# Side-chain swaps in a minibinder against a VOC domain-containing protein

The target, a VOC domain-containing protein from Actinomycetota: MELRYLYVGSPDVGRAVAAWLRVPGAKARWRFRHFGADVAAIDVGSAPVVLLADHRPPGSILPIYAVDDLDSSLETLEEAGWSRDVGPMGTPEGLACVVRHDDGGTIALLKVERPNAMDSAYADGANAHAVRLAAAP

The starting binder, 67 residues long: PSKKQRVKDGLLLVIFFNFILAPPDIDREEARRKVYKAIKVFKEEYPEFVKEIEEIEKKFDEVYNSQ

Predicted starting complex, target first:
């Protein structure tokens, strides 16, 4: 599996974006407010992409791993004592599932079928009917 | 991507950020209400894609009720 995203809780996404943009090479991919969520993506030049969101506890981190096969990854983790917390459920990129272990914490698994779909969904004009704010670099 | 796919992706993103990636101690009923509010808005704005929106709604119901 490959670490694709770090989903970081930030109570003020705008200030968090500004802080990240001071890092040499960092670029904002997008930012939106969508039905109560303020979320931004920061590209640091390599994986993982940093996702900043205001509805998670400040400083919390959810690692999101890309997997080749979601069912077999879930079976392997469940045999190792992990349990499903949420999903599987579709995302623009593919199926995702959140899993937990009392000693290992919480991670998300994502089968990436459409690797550009999240960026496309937030392209200017793509979500004009549902998106209150979209930010592009 | 087609307009149909962009509408589906928009709704899937609402579910992703507000429900799937929400912390486990969040009020799951409040997250559910946000998702259904978005579903209603999407059906009103995109009546030509109600079938596709309803497919997503059905899957969300299955996932929510299995929790």
């Amino acid at each position: 599996m490959e670490l694709r995203y770090l989903y970081v809780g930030s109570p003020d996404v705008g200030r968090a974006v500004a802080a990240w943009l001071r890092v040499p090479g960092a670029k904002a991919r997008w930012r939106f407010r969508h039905f109560g969520a303020d979320v931004a993506a920061i590209d640091v030049g390599s994986a993982p992409v940093v996702l900043l969101a205001d509805h998670r506890p400040p400083g919390s981190i959810l690692p999101i791993y890309a997997v080749d096969d979601l069912d077999s990854s879930l079976e392997t983790l469940e045999e190792a004592g992990w349990s499903r917390d949420v999903g599987p459920m579709g995302t623009p990129e593919g199926l995702a599932c959140v899993v937990r272990h009392d000693d290992g914490g919480t991670i998300a698994l994502l089968k990436v079928e459409r690797p550009n779909a999240m960026d496309s969904a937030y392209a200017d004009g793509a979500n004009a009917h549902a998106v209150r704010l979209a930010a592009a670099p | 991507p087609s307009k149909k796919q962009r509408v589906k992706d928009g709704l899937l993103l609402v579910i992703f950020f507000n429900f799937i990636l929400a912390p486990p101690d969040i009020d799951r009923e409040e997250a559910r209400r946000k998702v259904y509010k978005a579903i209603k808005v999407f059906k009103e704005e995109y009546p030509e894609f109600v079938k596709e929106i309803e497919e997503i709604e059905k899957k969300f119901d299955e996932v929510y009720n299995s929790q």

The binder's first helix lies across a largely nonpolar site that includes target F35, M89, P92 and Y122. The following loop meets target R56 and P57, while the second and third helices reach F35 and M89, respectively. All structures and binding outcomes here are computed, not measured.

Each trial makes one or more swaps in the reference, the best design so far. Swaps always name binder residues.

## The loop and the first helix

Trial 1 makes P23I in the loop, where the proline rests on target R56 and P57. Predicted recognition of the target is about equal to that of the reference, which stays. The isoleucine lies against target V86 instead, while binder D25 picks up P57 and a salt bridge to R56, perhaps making up the difference.

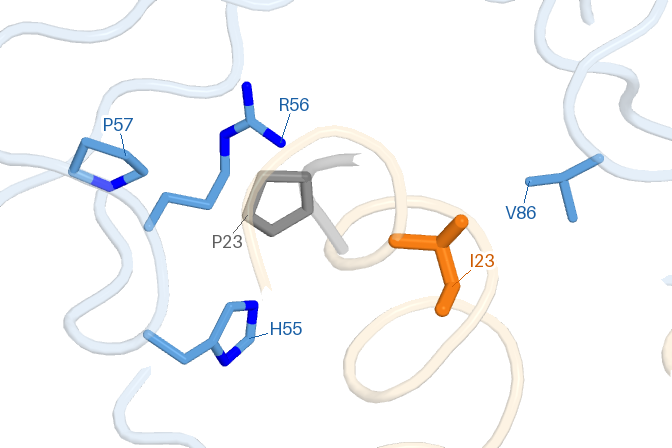
P23I near target H55, R56, P57 and V86, with the old side chain gray, the new one orange and target residues blue. Only one of the repeated predictions is pictured each time, with dashes for its possible hydrogen bonds; a bond that most other predictions lack is treated as absent in the text.

Trial 2 combines R6K, P23A and V41I, at residues touching target A126, R56 and P57, and F35, respectively. Computed affinity shows no real departure from the reference, so none is kept. K6 forms a salt bridge with target D124, A23 grazes V86, and I41 adds H129. New contacts evidently need not bring a net gain.

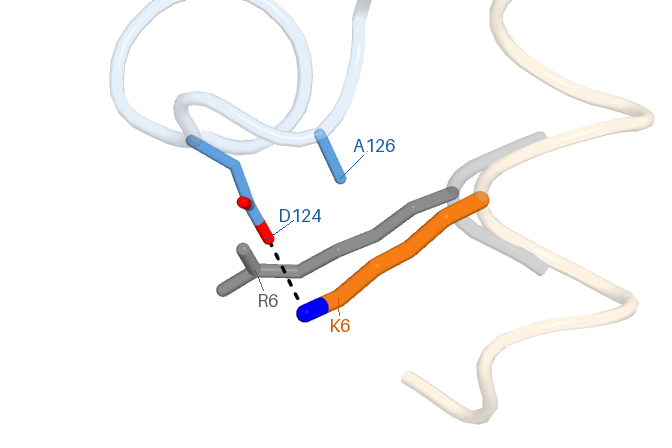
R6K beside target D124 and A126.

Trial 3 makes D9M, L12M and N18V. Binder D9 pairs with target R114 and touches P92, L12 covers G90, T91 and P92, and N18 skims H34, F35 and A37. The swaps probably leave the binder holding far less tightly, and are dropped. No reliable bound arrangement emerges. Methionine cannot replace aspartate's charge pairing, a plausible cost, but any of the three could be responsible.

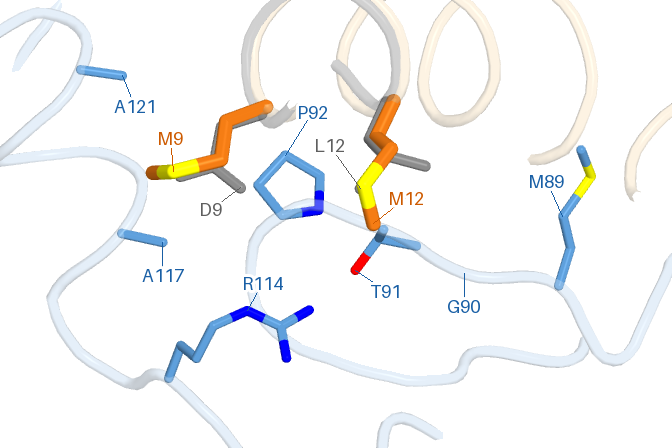
L12M and D9M near target G90, T91, P92 and R114.

## The supporting helices and the central patch

Trial 4 makes V50I at a third-helix residue with no lasting target contact. Modelled recognition matches the reference, which is retained. Isoleucine also stays clear of the target, so its extra carbon presumably has little to offer.

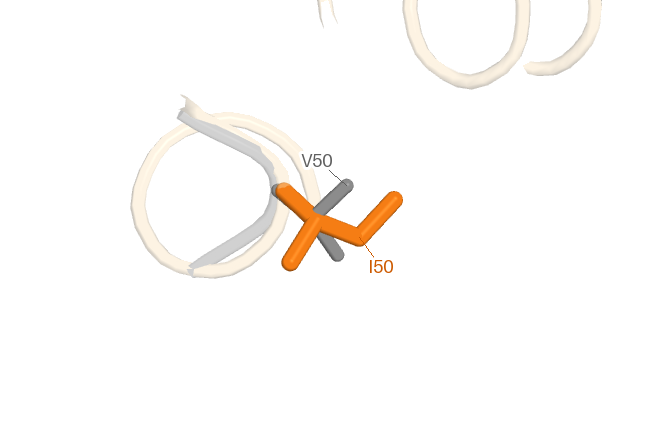
V50I, with no target residue close enough to draw.

Trial 5 combines F16L, I56M and K59N. Binder F16 sits on target T91 and M118, I56 brushes M89, and K59 leans on M89. Predicted affinity is essentially unchanged, and the reference stands. L16 keeps only T91, and M56 and N59 make no consistent contact. Binder F19 and F60 now meet target M89, which may offset the losses.

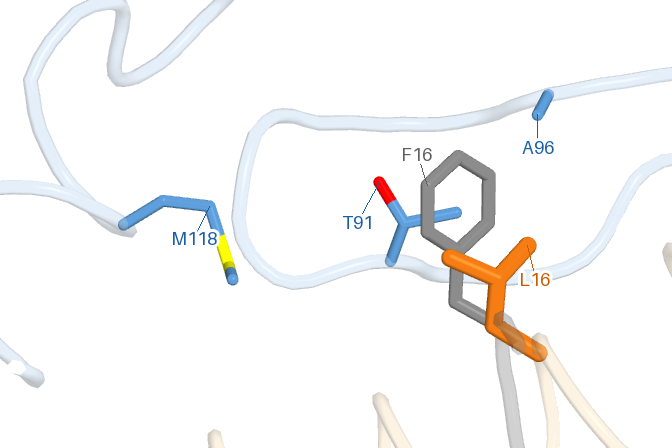
F16L among target T91, A96 and M118.

Trial 6 makes K59F alone, replacing the lysine that lies against target M89. The binder is expected to hold less tightly, so the swap is discarded. The ring reaches both M89 and L95 of the target, and the contacts do not explain the decline. A rigid aromatic group may simply fit this edge poorly.

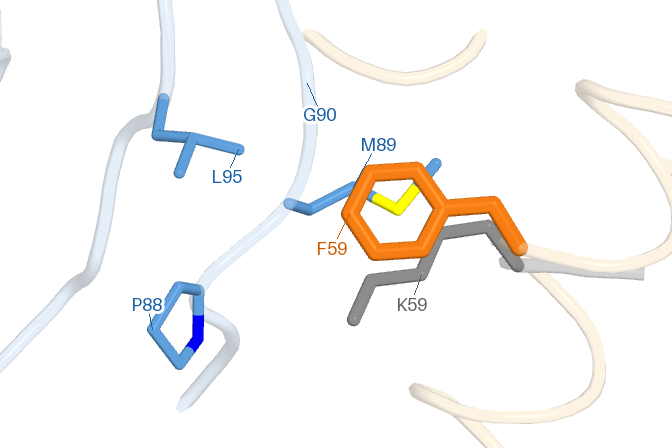
K59F near target P88, M89, G90 and L95.

Trial 7 pairs F42K with Y46L. Binder F42 rests on target F35, while Y46 has no stable target contact. Predicted recognition is far poorer, with no dependable docked structure, and both are rejected. Putting a charge in place of an aromatic contact could be costly, as could disturbing the binder's own fold; the trial cannot separate these.

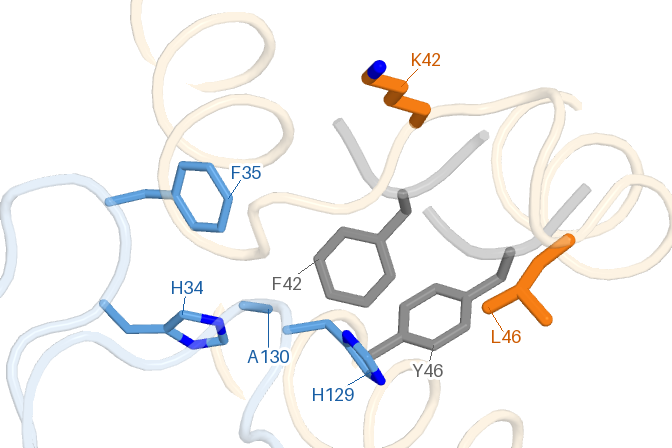
F42K and Y46L, overlaid on the reference pose, near target H34, F35 and H129.

Trial 8 makes V14L, F19L and F60L. Binder V14 touches target H34 and F35, F19 covers V86, and F60 grazes M89. Computed affinity declines, and the reference stays. L14 keeps its partners and L60 settles on M89, but L19 hardly reaches V86, which binder I20 also loses. Thinner coverage of V86 or crowding at position 14 might be the cause.

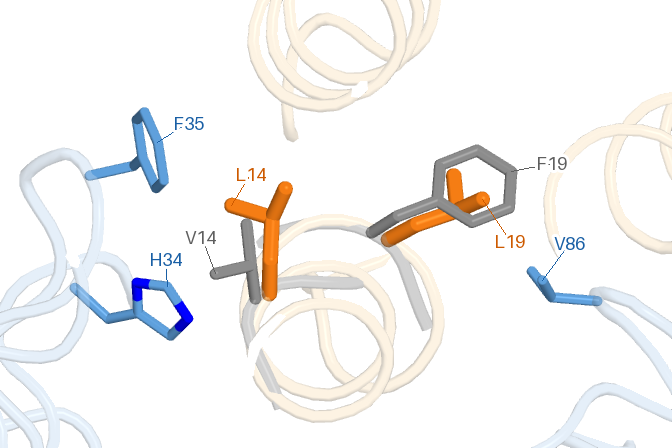
V14L and F19L with target H34, F35 and V86.

Trial 9 combines F16M, F17Y and K59I. Binder F16 touches target T91 and M118, and K59 touches M89. F17 sits among target Y7, W30, V39 and Y122, with a backbone hydrogen bond to H55. Together the swaps probably tighten binding, and all enter the reference.

M16 keeps T91 and I59 keeps M89. Y17 contacts target F32, A37, V39 and H55, retains the backbone bond and adds a hydrogen bond to Y122. Tyrosine's hydroxyl could suit this partly polar pocket, though no single swap can be credited.

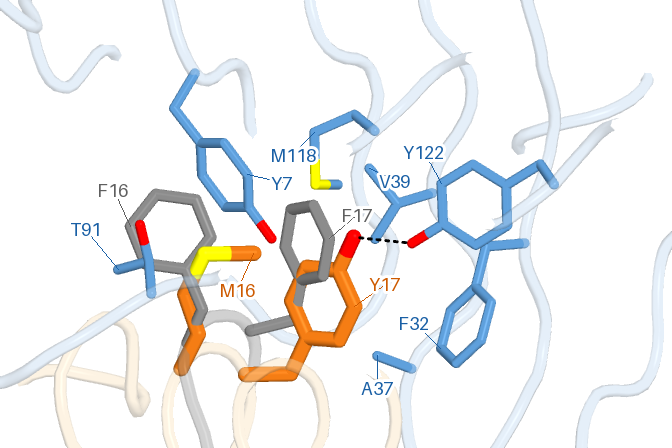
F17Y and F16M among target Y7, F32, A37, V39, T91, M118 and Y122.

## The first helix and its surroundings

Trial 10 makes G10R, at a glycine with no regular target contact. Predicted recognition improves, and this variant becomes the reference. The arginine only brushes target F35, though binder L13, F19 and I20 gain target H34, M89 and A96, respectively. Arginine favors a helix more than glycine does, so it may act partly by steadying the binding face.

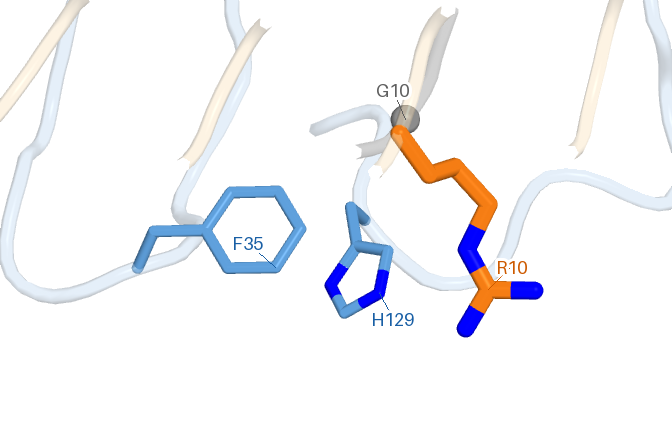
G10R near target F35 and H129.

Trial 11 pairs R6V with F60V. In this reference, binder R6 skims target D124 and F60 rests on M89. Modelled affinity falls sharply, and neither is kept. Both valines preserve those contacts, while binder Y17 loses target F35. That small change hardly explains the fall; valine's low helix propensity or poorer packing within the binder may contribute.

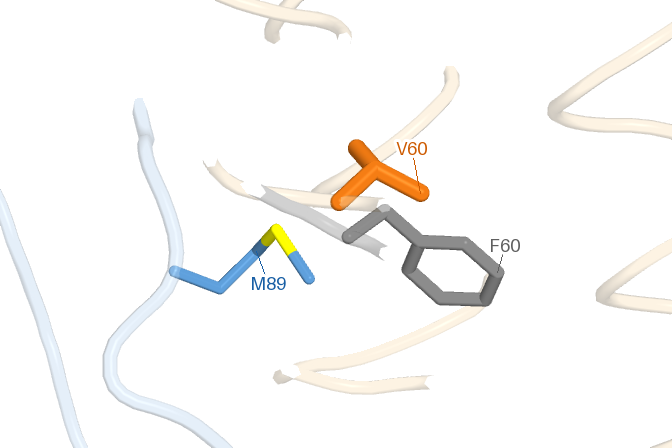
F60V beside target M89.

Trial 12 makes Y17F, R28K and Y36K. Binder Y17 now hydrogen-bonds to target H34 and touches H34, F35, A37, V39 and H55. R28 forms a salt bridge with target D85, and Y36 has no persistent target contact. The binder probably holds far less tightly, so the reference stands.

F17 moves to target W30 and V39, with a backbone bond to H55, and neither lysine engages the target. Binder I20 also loses target A96 and V98. The displaced ring and missing salt bridge are both plausible causes.

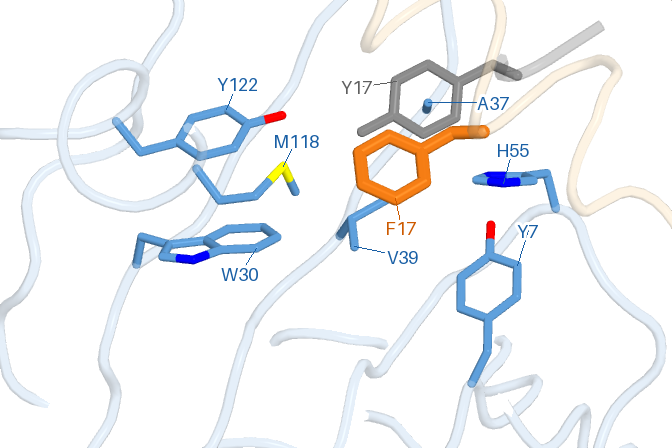
Y17F among target Y7, W30, A37, V39, H55 and Y122.

Trial 13 combines L13A and P23L. Binder L13 spans target H34, F35, P92 and M118, while P23 lightly touches H55, R56 and P57. Predicted recognition is much poorer, and the pair is dropped.

A13 keeps only P92, and L23 meets V86 and makes a backbone bond to R56. The binder shifts, and its Y17 loses target F35, A37 and H55. Since position 23 has tolerated other nonpolar residues, the gap left by alanine is the likelier cause, though it is not tested alone.

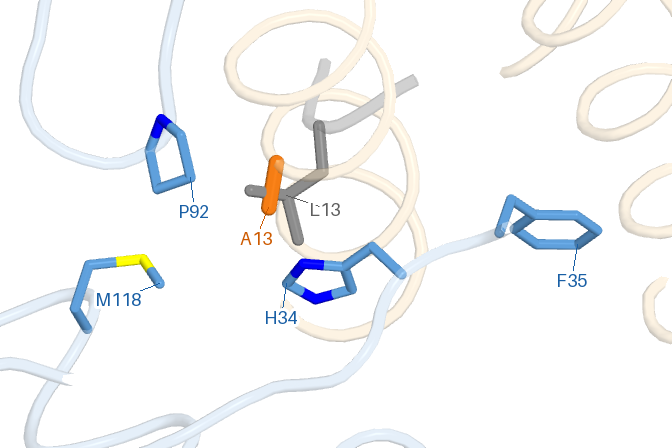
L13A among target H34, F35, P92 and M118.

## The aromatic pocket and the adjoining loop

Trial 14 makes Y17F alone, removing the hydroxyl from a residue that bonds to target H34 and also touches F35, A37, V39 and H55. Computed affinity drops steeply, and tyrosine stays. The phenylalanine lies against target Y7, F32 and V39, with no bond to H34. In this setting, the hydroxyl seems to help position the ring.

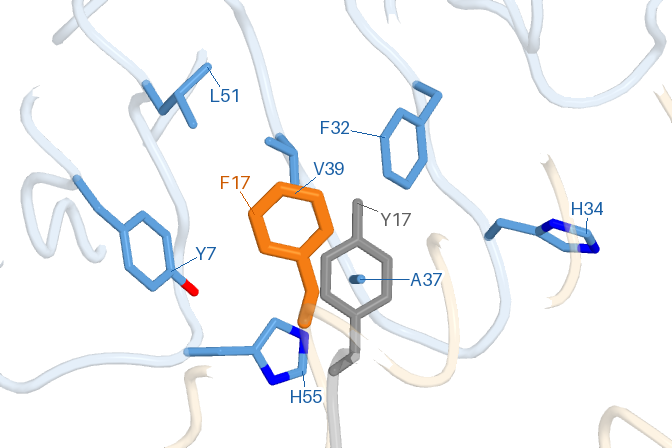
Y17F with target Y7, F32, H34, A37, V39 and H55.

Trial 15 makes P23N and P24W. Binder P23 skims target H55, R56 and P57, and P24 rests on P57. Binding is expected to be far weaker, and both are rejected. No trustworthy complex is obtained, so new contacts cannot be read. Losing both prolines may loosen the loop, or tryptophan may be too large here.

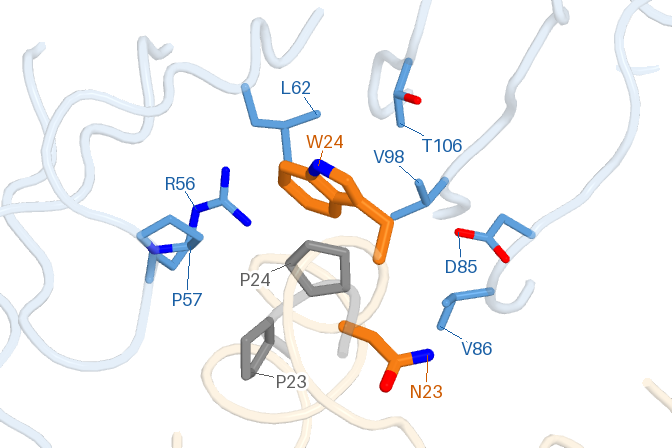
P24W and P23N near target R56, P57, V86 and T106.

Trial 16 combines Y17F with L21V. Binder Y17 bonds to target H34 within the pocket just described, while L21 touches target Y7 and makes a backbone bond to R56. Modelled recognition improves, and both swaps enter the reference.

V21 keeps leucine's contacts, and F17 stays against target H34, F35, A37 and H55, much where tyrosine sits. Binder R10 gains a salt bridge to target D124. Comparison with trial 14 shows that L21V makes the difference when phenylalanine is present. The shorter neighbor may let the ring settle without a hydroxyl, although valine is not tested with tyrosine.

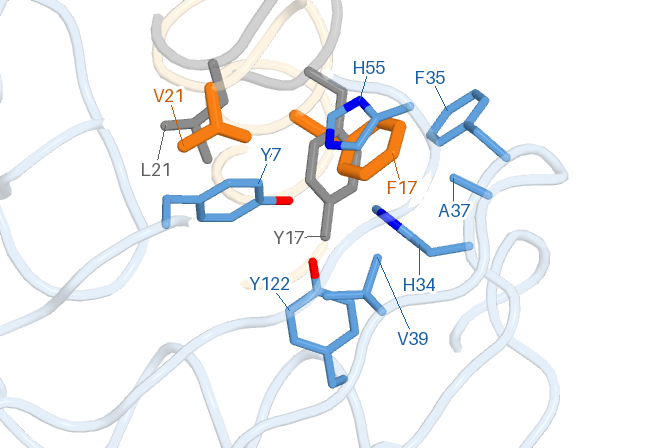
Y17F and L21V among target Y7, H34, F35, A37 and H55.

## The polar rim and the F35 edge

Trial 17 makes R10K. The arginine lies along target D124, A126 and N127, pairing its charge with D124. Predicted affinity declines, so arginine stays. Lysine touches N127 and hydrogen-bonds to the backbone of A126, but lacks the salt bridge. Charge alone seems insufficient; arginine's longer reach and broad guanidinium group probably fit this rim better.

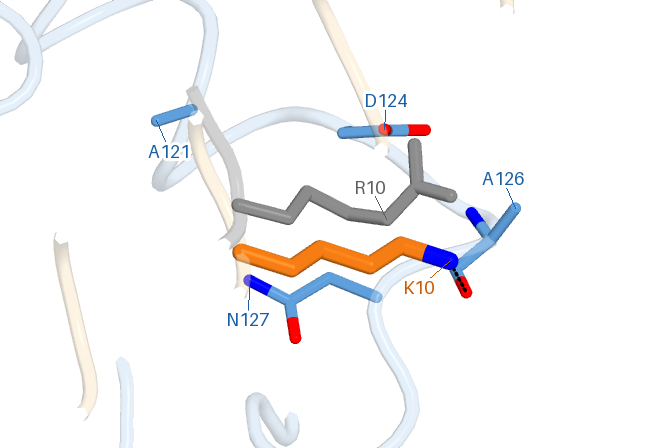
R10K near target A121, D124, A126 and N127.

Trial 18 makes V14F, where the valine touches target F35. The swap probably leaves the binder holding much less tightly, and is discarded. Phenylalanine still meets F35, but binder R10 loses target D124 and A126. The bulky ring may disturb the seating of the helix, consistent with the decline of the variant containing V14L.

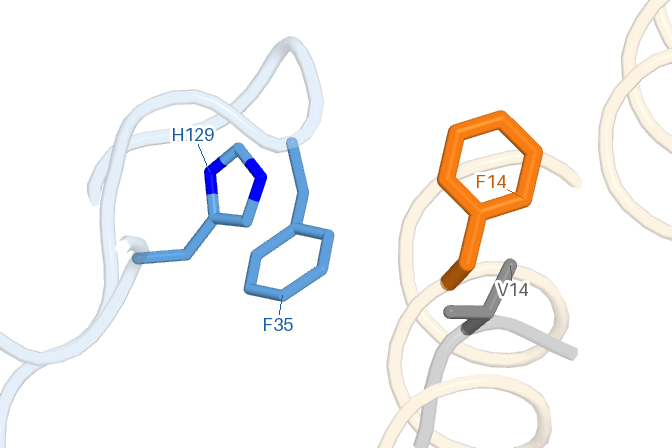
V14F beside target F35 and H129.

## What the target wants from a binder

The best design comes from trial 16 and is predicted to bind far better than the start, with a confidently modelled interface. It carries G10R, F16M, L21V and K59I, with position 17 back at phenylalanine.

Its sequence: PSKKQRVKDRLLLVIMFNFIVAPPDIDREEARRKVYKAIKVFKEEYPEFVKEIEEIEKIFDEVYNSQ

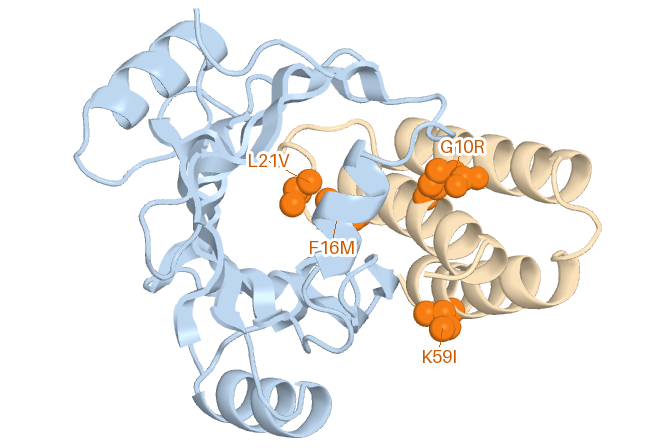
The final complex, with the target pale blue, the binder pale orange and side chains that differ from the start as orange spheres.

The predictions favor a first helix with a nonpolar face. Binder L12, L13 and M16 cover the target surface around T91 and P92, while I15, F19 and I20 cover M89, V86, A96 and V98. Position 14 suits a compact valine against target F35. Position 17 suits an aromatic ring near target H34 and H55, chosen together with its neighbor: tyrosine with L21 or, better, phenylalanine with V21.

Around this patch, the favored design pairs binder D9, R10 and R28 with target R114, D124 and D85, respectively. Arginine at position 10 outperforms both glycine and lysine in the settings tried. The binder's loop offers backbone hydrogen bonds from V21 and A22 to target R56, and binder F60 and V63 flank target M89.

The predictions argue against phenylalanine at 14 or 59, and against removing the hydroxyl at 17 while L21 remains. More tentatively, because these swaps come only in groups, they discourage shrinking L13, F19 or F60, putting a charge at 42, giving up D9 or R28, and replacing the prolines at 23 and 24 together.